Student: The site on this NadR/Ttd14 AAA domain-containing protein from Rhodobacterales mixes greasy side chains with charged ones. How can a binder cover the first kind without stranding the second away from water? We start with a 68-residue minibinder.

Target: MSDHFFVVTGGPGSGKTSLITELARRGLHTIPESGRAIIREEMAHGGDALPWADRMAYAERMLERDLRAYEDAQALSGPVIFDRGIPDIMGYLTLCRLPVPPHVAAAAKAARYNARVFLTPYWDEIFTQDTERKQTRAEAEATCAVMRETYTALGYKITELPCTDIASRADFVCRQLAS

Starting binder: MSKEKARLAVAILNQFRKDLAENGENNLSGQEYFDRFVAAAERVFAKTGLTVTRENALEVLADYFADF

Co-folded model of the target and the binder:
Amino acid sequence: MSDHFFVVTGGPGSGKTSLITELARRGLHTIPESGRAIIREEMAHGGDALPWADRMAYAERMLERDLRAYEDAQALSGPVIFDRGIPDIMGYLTLCRLPVPPHVAAAAKAARYNARVFLTPYWDEIFTQDTERKQTRAEAEATCAVMRETYTALGYKITELPCTDIASRADFVCRQLAS
Amino acid sequence: MSKEKARLAVAILNQFRKDLAENGENNLSGQEYFDRFVAAAERVFAKTGLTVTRENALEVLADYFADF
């Protein structure tokens, strides 16, 4: 049980990256999401553990890296903000319409974060600022809903972030870390 | 990602999906998929006179897939 580990989850285009960047700028420990590193590594080695090829293998690599990041973070003092958590892998597989392997589910149950999970909700103004979307509104809302359901089923309490500027969102998070 | 970078990424992805559909290509390896994406990026950028690198194309594709 790691009461100082806090997850930020949510769908695409919800301002999660900007929030994580601002929290890091304020001096909080932050742990980046694992997907980009896996993609770069896999492309360098010619493997197929990629979201556009073998998505189950990609999810397995996310689990491996996220478990390592979880363990390494134990050495850090004070709040640690995770850009997605191990349960997000279950959500990813759900969105892909793939089965969740028992060992992935077991890892998500065993590697506990603080019970308070921050969720960046769908926010129409931010999402619709681009004229050509890579995801639809429906897809972004579905991701947010799947992540909410995934974390709730594991016993976490979702705290939805206000739809405000980056600094105000970060202030809100920091106040919740103190409680 | 800047708004212009995001718009270019979407344009490349749209061209890429059209290319794959028109050629009937499926069951691509990870490298083959990426090679097709680079080709689509080159076609989009040819209209603008800009050049694309494989590294920049990978960043675009990785950002698209990792931001779920």
């Amino acid at each position: 049980m790691s009461d100082h580990f806090f997850v930020v989850t949510g769908g695409p285009g919800s301002g999660k990256t900007s929030l994580i960047t601002e929290l890091a700028r304020r001096g909080l420990h932050t742990i980046p999401e694992s997907g980009r590193a896996i993609i770069r590594e896999e492309m360098a080695h010619g493997g197929d553990a990629l979201p556009w090829a073998d998505r189950m293998a990609y999810a397995e690599r996310m689990l491996e890296r996220d478990l390592r990041a979880y363990e390494d973070a134990q050495a850090l003092s004070g709040p640690v903000i995770f850009d997605r958590g191990i349960p997000d892998i279950m959500g990813y597989l759900t969105l892909c319409r793939l089965p969740v392997p028992p060992h992935v589910a077991a890892a998500a149950k065993a590697a506990r974060y603080n019970a308070r999970v921050f969720l960046t909700p769908y926010w129409d103004e931010i999402f619709t600022q681009d004229t050509e979307r890579k995801q639809t509104r429906a897809e972004a809302e579905a991701t947010c809903a799947v992540m909410r359901e995934t974390y709730t089923a594991l016993g976490y309490k979702i705290t939805e972030l206000p739809c405000t500027d980056i600094a105000s969102r970060a202030d809100f998070v920091c106040r919740q870390l103190a409680s | 990602m800047s708004k212009e970078k995001a718009r270019l990424a979407v344009a490349i992805l749209n061209q890429f999906r059209k290319d794959l559909a028109e050629n009937g290509e499926n069951n691509l390896s990870g490298q083959e998929y990426f090679d097709r994406f680079v080709a689509a990026a080159e076609r989009v950028f040819a209209k603008t006179g800009l050049t694309v690198t494989r590294e920049n194309a990978l960043e675009v594709l990785a950002d698209y897939f990792a931001d779920f």

Tutor: It needs both a close fit and suitable polar partners. All structures and outcomes here are computed, not measured. Each round mutates the template, the best binder so far.

Student: Binder loop residue Ser29 grazes target Asp48. Does Ser29 to Gly make the association less stable?

Tutor: Yes, much less stable, the prediction says. The binder shifts, Gly29 brushes target His45 and Gly46, and binder Gly30 loses its backbone hydrogen bonds to target Asp48 and Trp52. Glycine may loosen the loop that positions them.

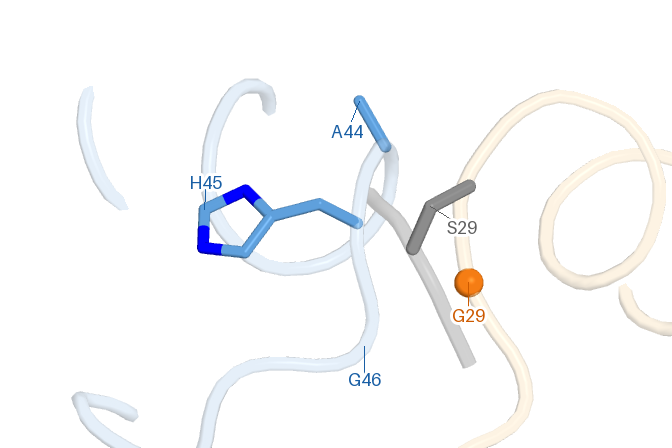
Ser29 to Gly near target Ala44, His45 and Gly46, with the old side chain gray, the new residue orange and the target blue. Only one of the repeated predictions is pictured each time, with dashes for its possible hydrogen bonds; the text goes by what most predictions agree on, which may be fewer bonds.

Student: Leu61, in the binder's third helix, rests against target Trp52. Is Leu61 to Ala better, worse or the same?

Tutor: Far worse in the prediction, with no reliable placement of the binder. Alanine probably offers the broad indole ring too little hydrophobic surface.

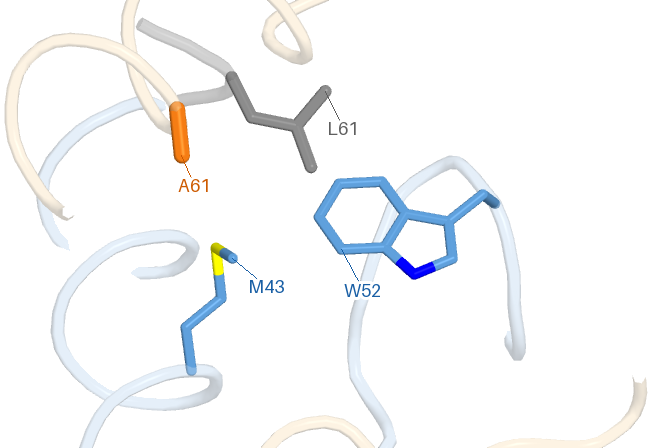
Leu61 to Ala, with target Met43 and Trp52.

Student: Estimate the effect of Ala11 to Arg, Asn26 to Thr and Tyr33 to Phe. Of these, only Tyr33, in the second helix, has a steady partner, target Trp52.

Tutor: Binding likely improves, and this becomes the template. Arg11 lies against target Glu132, Phe33 stays on Trp52, and Thr26 has no steady contact. Binder Lys3 gains a salt bridge to target Asp124. Arginine near an acid may help, but no single mutation can be credited.

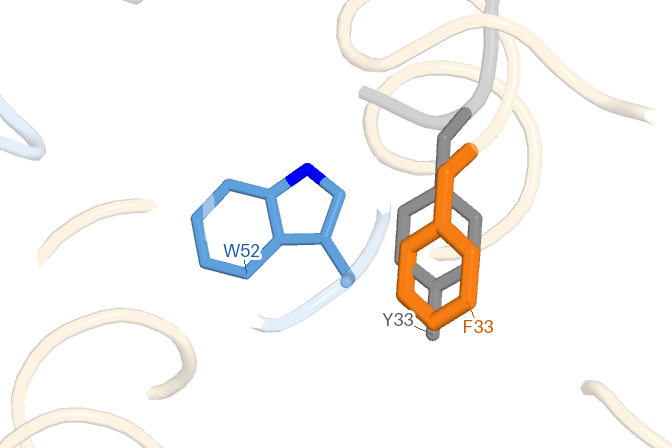
Tyr33 to Phe beside target Trp52.

Student: Besides that Lys3 bridge, binder Phe34 meets target Met43, and binder Asp63 pairs with target Arg36. Do Lys3 to Leu, Phe34 to Tyr and Asp63 to Glu weaken the association?

Tutor: Yes, greatly, by prediction, and no trustworthy pose emerges. Removing a charge, adding a hydroxyl near methionine or lengthening the acid could each contribute.

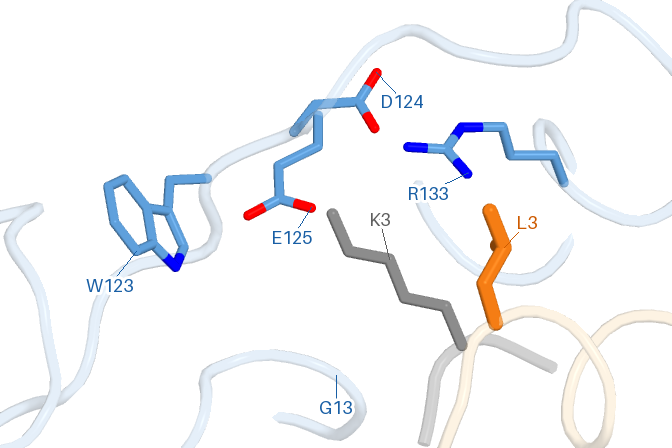
Lys3 to Leu laid onto the earlier pose, with target Trp123, Asp124 and Glu125 among the residues drawn.

Student: Tyr64, in the binder's third helix, hydrogen-bonds to target Glu139. How does Tyr64 to Leu compare with the template?

Tutor: Predicted binding is worse. Leu64 finds no steady partner, and the Lys3 salt bridge disappears. Leucine probably suffers from being shorter and having no hydroxyl to offer the carboxylate.

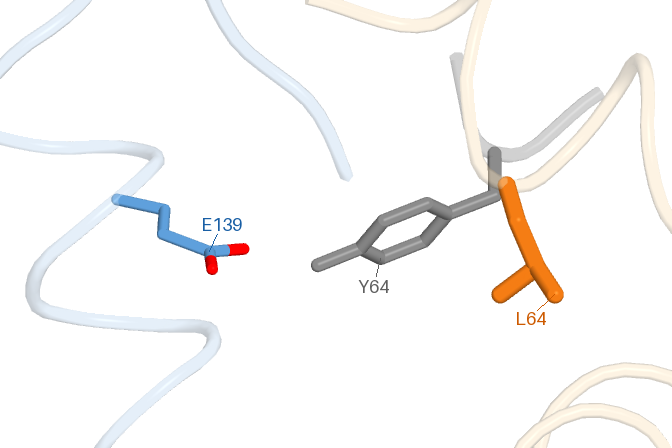
Tyr64 to Leu near target Glu139.

Student: At the binder's tip, Ala66 sits on target Gly35 and Arg36, and Asp67 on Pro12. Phe68 contacts target Met62, Arg84, Tyr92 and Met147, with a backbone hydrogen bond to Arg84. What do you expect from Ala66 to Tyr, Asp67 to Ser and Phe68 to Met?

Tutor: Likely a large loss of binding. On the target, Tyr66 only skims Tyr58, Ser67 skims Arg36, and Met68 retains just its packing against Arg84. A bulky ring at 66 and a missing one at 68 may both spoil the fit.

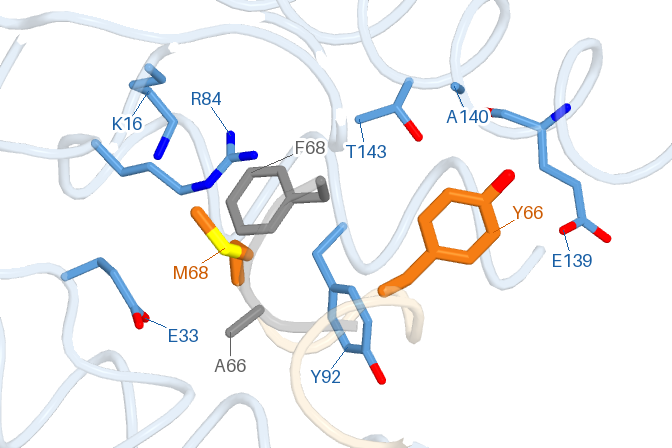
Phe68 to Met and Ala66 to Tyr, with surrounding target residues including Arg84 and Tyr92.

Student: Val10 and Arg11, in the binder's first helix, lean on target Glu132, while Tyr64 bonds to Glu139. Do Val10 to Ala, Arg11 to Leu and Tyr64 to Met destabilize the complex?

Tutor: Yes, severely in the model. None of the replacements holds a steady contact. Hydrocarbon and thioether side chains presumably make poor partners for these acids.

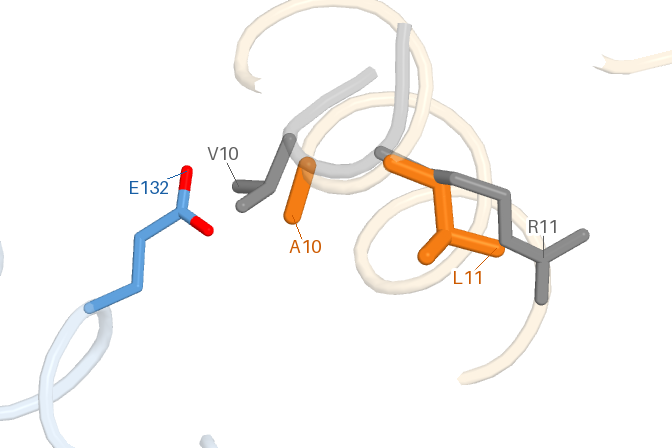
Val10 to Ala and Arg11 to Leu near target Glu132.

Student: Ala62, in the binder's third helix, presses on target Ile39. Is Ala62 to Gly better, worse or the same?

Tutor: Better, as computed, so it becomes the template. Gly62 only brushes target Ile39 and Trp52, but binder Leu58 now reaches Trp52. Although glycine usually destabilizes helices, dropping the methyl may let this one settle more snugly.

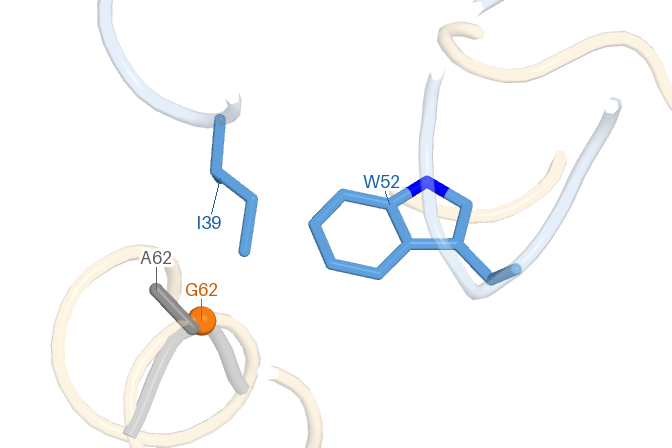
Ala62 to Gly, with target Ile39 and Trp52.

Student: Binder Leu13, Asn56 and Glu59 have no steady target contacts. Estimate Leu13 to Val, Asn56 to Asp and Glu59 to Gln.

Tutor: They likely impair binding badly. The replacements also lack partners, yet binder Arg7 leaves target Arg133, and binder Leu58 leaves Trp52. Direct contacts don't explain this; the binder's own fold may be affected.

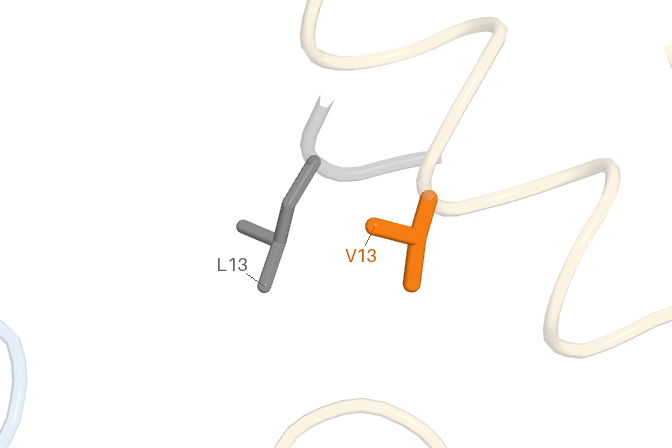
Leu13 to Val, with no target residue close enough to draw.

Student: Do Asn56 to Asp and Glu59 to Gln, both clear of the target, plus Leu61 to Ala on target Trp52, reduce stability?

Tutor: Yes, predicted stability falls steeply. Ala61 still touches Trp52, but the pose moves and binder Gln31 loses its hydrogen bond to target Met43's backbone. The smaller side chain is a suspect, though not isolated here.

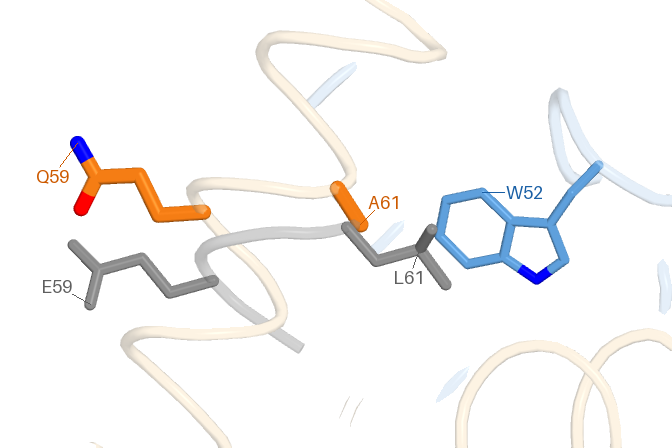
Leu61 to Ala and Glu59 to Gln, with target Trp52.

Student: Binder Ile12 has no steady partner, Leu61 covers target Trp52, and Gly62 grazes it and Ile39. How do Ile12 to Thr, Leu61 to Ala and Gly62 to Val compare?

Tutor: The forecast is much worse. Val62 contacts target Arg36, Ile39 and Arg40, and Ala61 stays on Trp52, but binder Leu58 loses that ring. Valine might prop the helix away, although Ala61 could account for the drop.

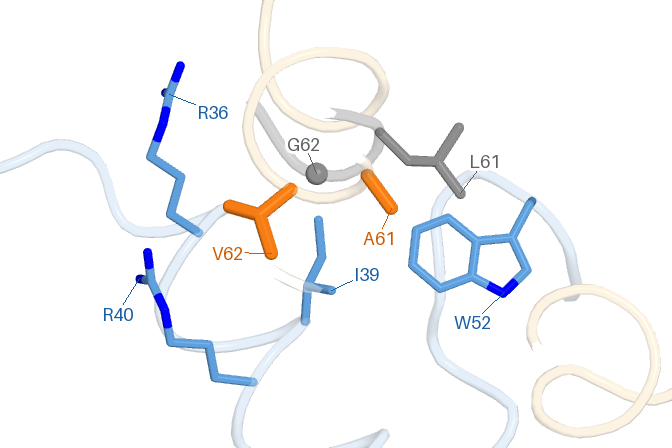
Gly62 to Val and Leu61 to Ala, with target Arg36, Ile39, Arg40 and Trp52.

Student: Binder Ala6 skims target Thr136, Lys18 has no steady contact, and Ser29 skims target Asp48. Estimate Ala6 to Val, Lys18 to Arg and Ser29 to Gly.

Tutor: Binding is likely impaired. Val6 nestles against target Pro12 and Thr136, while Arg18 and Gly29 contact much what their predecessors did. That doesn't explain the decline, but Gly29 was unfavorable alone earlier.

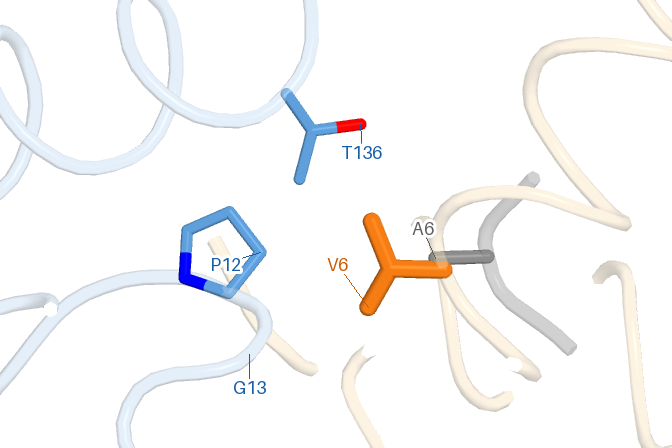
Ala6 to Val, with target Pro12, Gly13 and Thr136.

Student: Does Leu61 to Ala alone, against target Trp52, destabilize this template's association?

Tutor: Yes, a large drop is predicted. Ala61 keeps touching the ring, but the binder shifts and its Ala66 leaves target Gly35 and Arg36. Leucine's bulk apparently helps seat the whole helix.

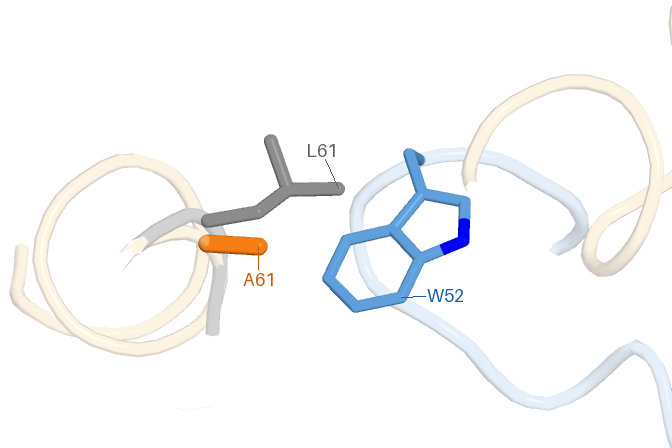
Leu61 to Ala beside target Trp52.

Student: Binder Arg7 lies against target Glu132 and the like-charged Arg133. Gly62 grazes target Ile39 and Trp52, and Tyr64 bonds to Glu139. Are Arg7 to His, Gly62 to Phe and Tyr64 to His better or worse?

Tutor: Far worse, by computation. His7 has no steady contact and His64 hardly reaches Glu139. Phe62 meets target Arg36, Ile39 and Arg40, and new salt bridges form, but binder Leu58 and Ala66 lose packing. The ring may act as a wedge, though the histidines could also be responsible.

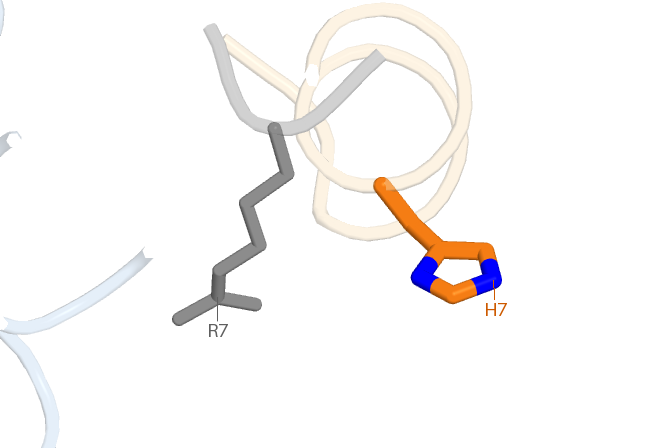
Arg7 to His, with no target residue near enough to show.

Student: Ala9, in the binder's first helix, makes no lasting target contact. What do you expect of Ala9 to Leu?

Tutor: It likely impairs binding. Leu9 gains no partner, while binder Arg7 loses target Arg133 and binder Gln31 loses its bond to Met43. Any effect seems indirect, perhaps crowding within the binder.

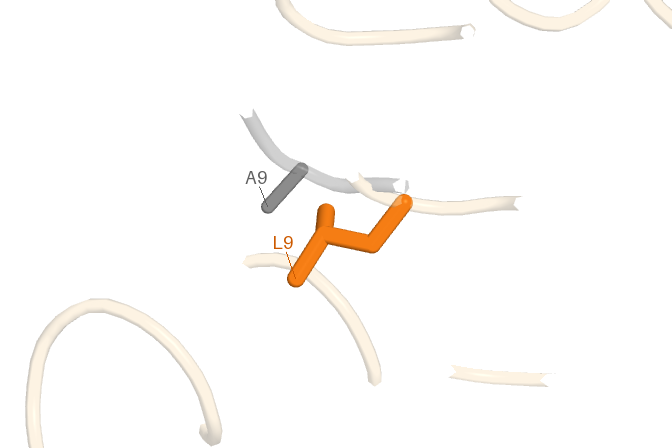
Ala9 to Leu, with no target residue within drawing range.

Student: Binder Ala6 and Arg11 lightly touch target Thr136 and Glu132, respectively, and Gly30's backbone bonds to target Asp48 and Trp52. Do Ala6 to Tyr, Arg11 to His and Gly30 to Ile make the association less stable?

Tutor: Yes, much less, the model suggests. Tyr6 hydrogen-bonds to target Glu139 and His11 to Glu132. Ile30 meets target Asp48, Leu50 and Ala53, but the backbone bonds vanish and binder Gln31 leaves Met43. Isoleucine may obstruct the close approach glycine allows.

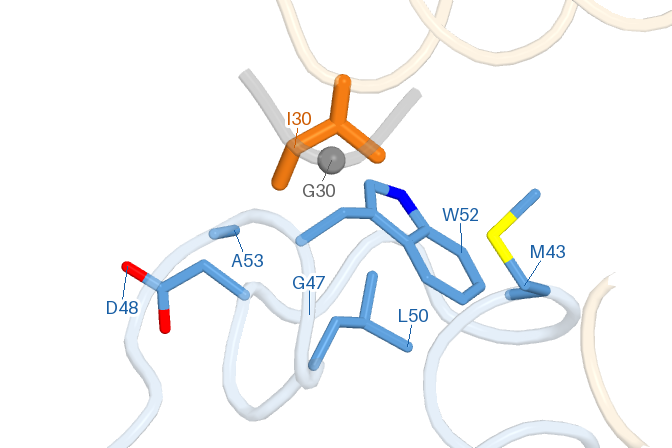
Gly30 to Ile, with nearby target residues including Asp48, Leu50, Trp52 and Ala53.

Student: Which design comes out best overall?

Tutor: The one carrying Ala11 to Arg, Asn26 to Thr, Tyr33 to Phe and Ala62 to Gly. Its modelled interface is confident, and its predicted binding is far better than the start's.

Final binder: MSKEKARLAVRILNQFRKDLAENGETNLSGQEFFDRFVAAAERVFAKTGLTVTRENALEVLGDYFADF

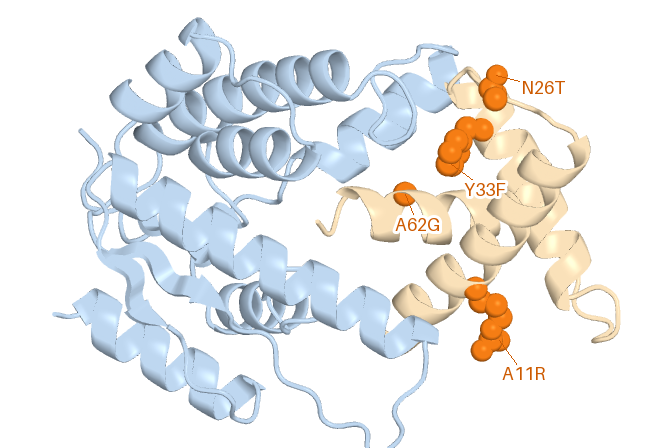
The final complex, with the target pale blue, the binder pale orange and side chains that differ from the start as orange spheres.

Student: So what does this target want?

Tutor: The predictions favor hydrophobic cover for target Trp52 and Met43, supplied by binder Phe33, Phe34, Leu58, Leu61 and Phe65. Single mutations support a full-sized leucine at 61, glycine at 62, serine at 29, alanine at 9, and tyrosine at 64 facing target Glu139.

With less certainty, since they changed only in groups, the predictions favor binder Gly30 for backbone bonding, a small Ala66, and an aromatic Phe68 among target Met62, Arg84, Tyr92 and Met147. The same goes for binder Asp63 opposite target Arg36, and the basic first helix near target Asp124 and Glu132.

They argue against shrinking Leu61, adding bulk at binder positions 30, 62 or 66, and assuming that residues away from the interface are free to change.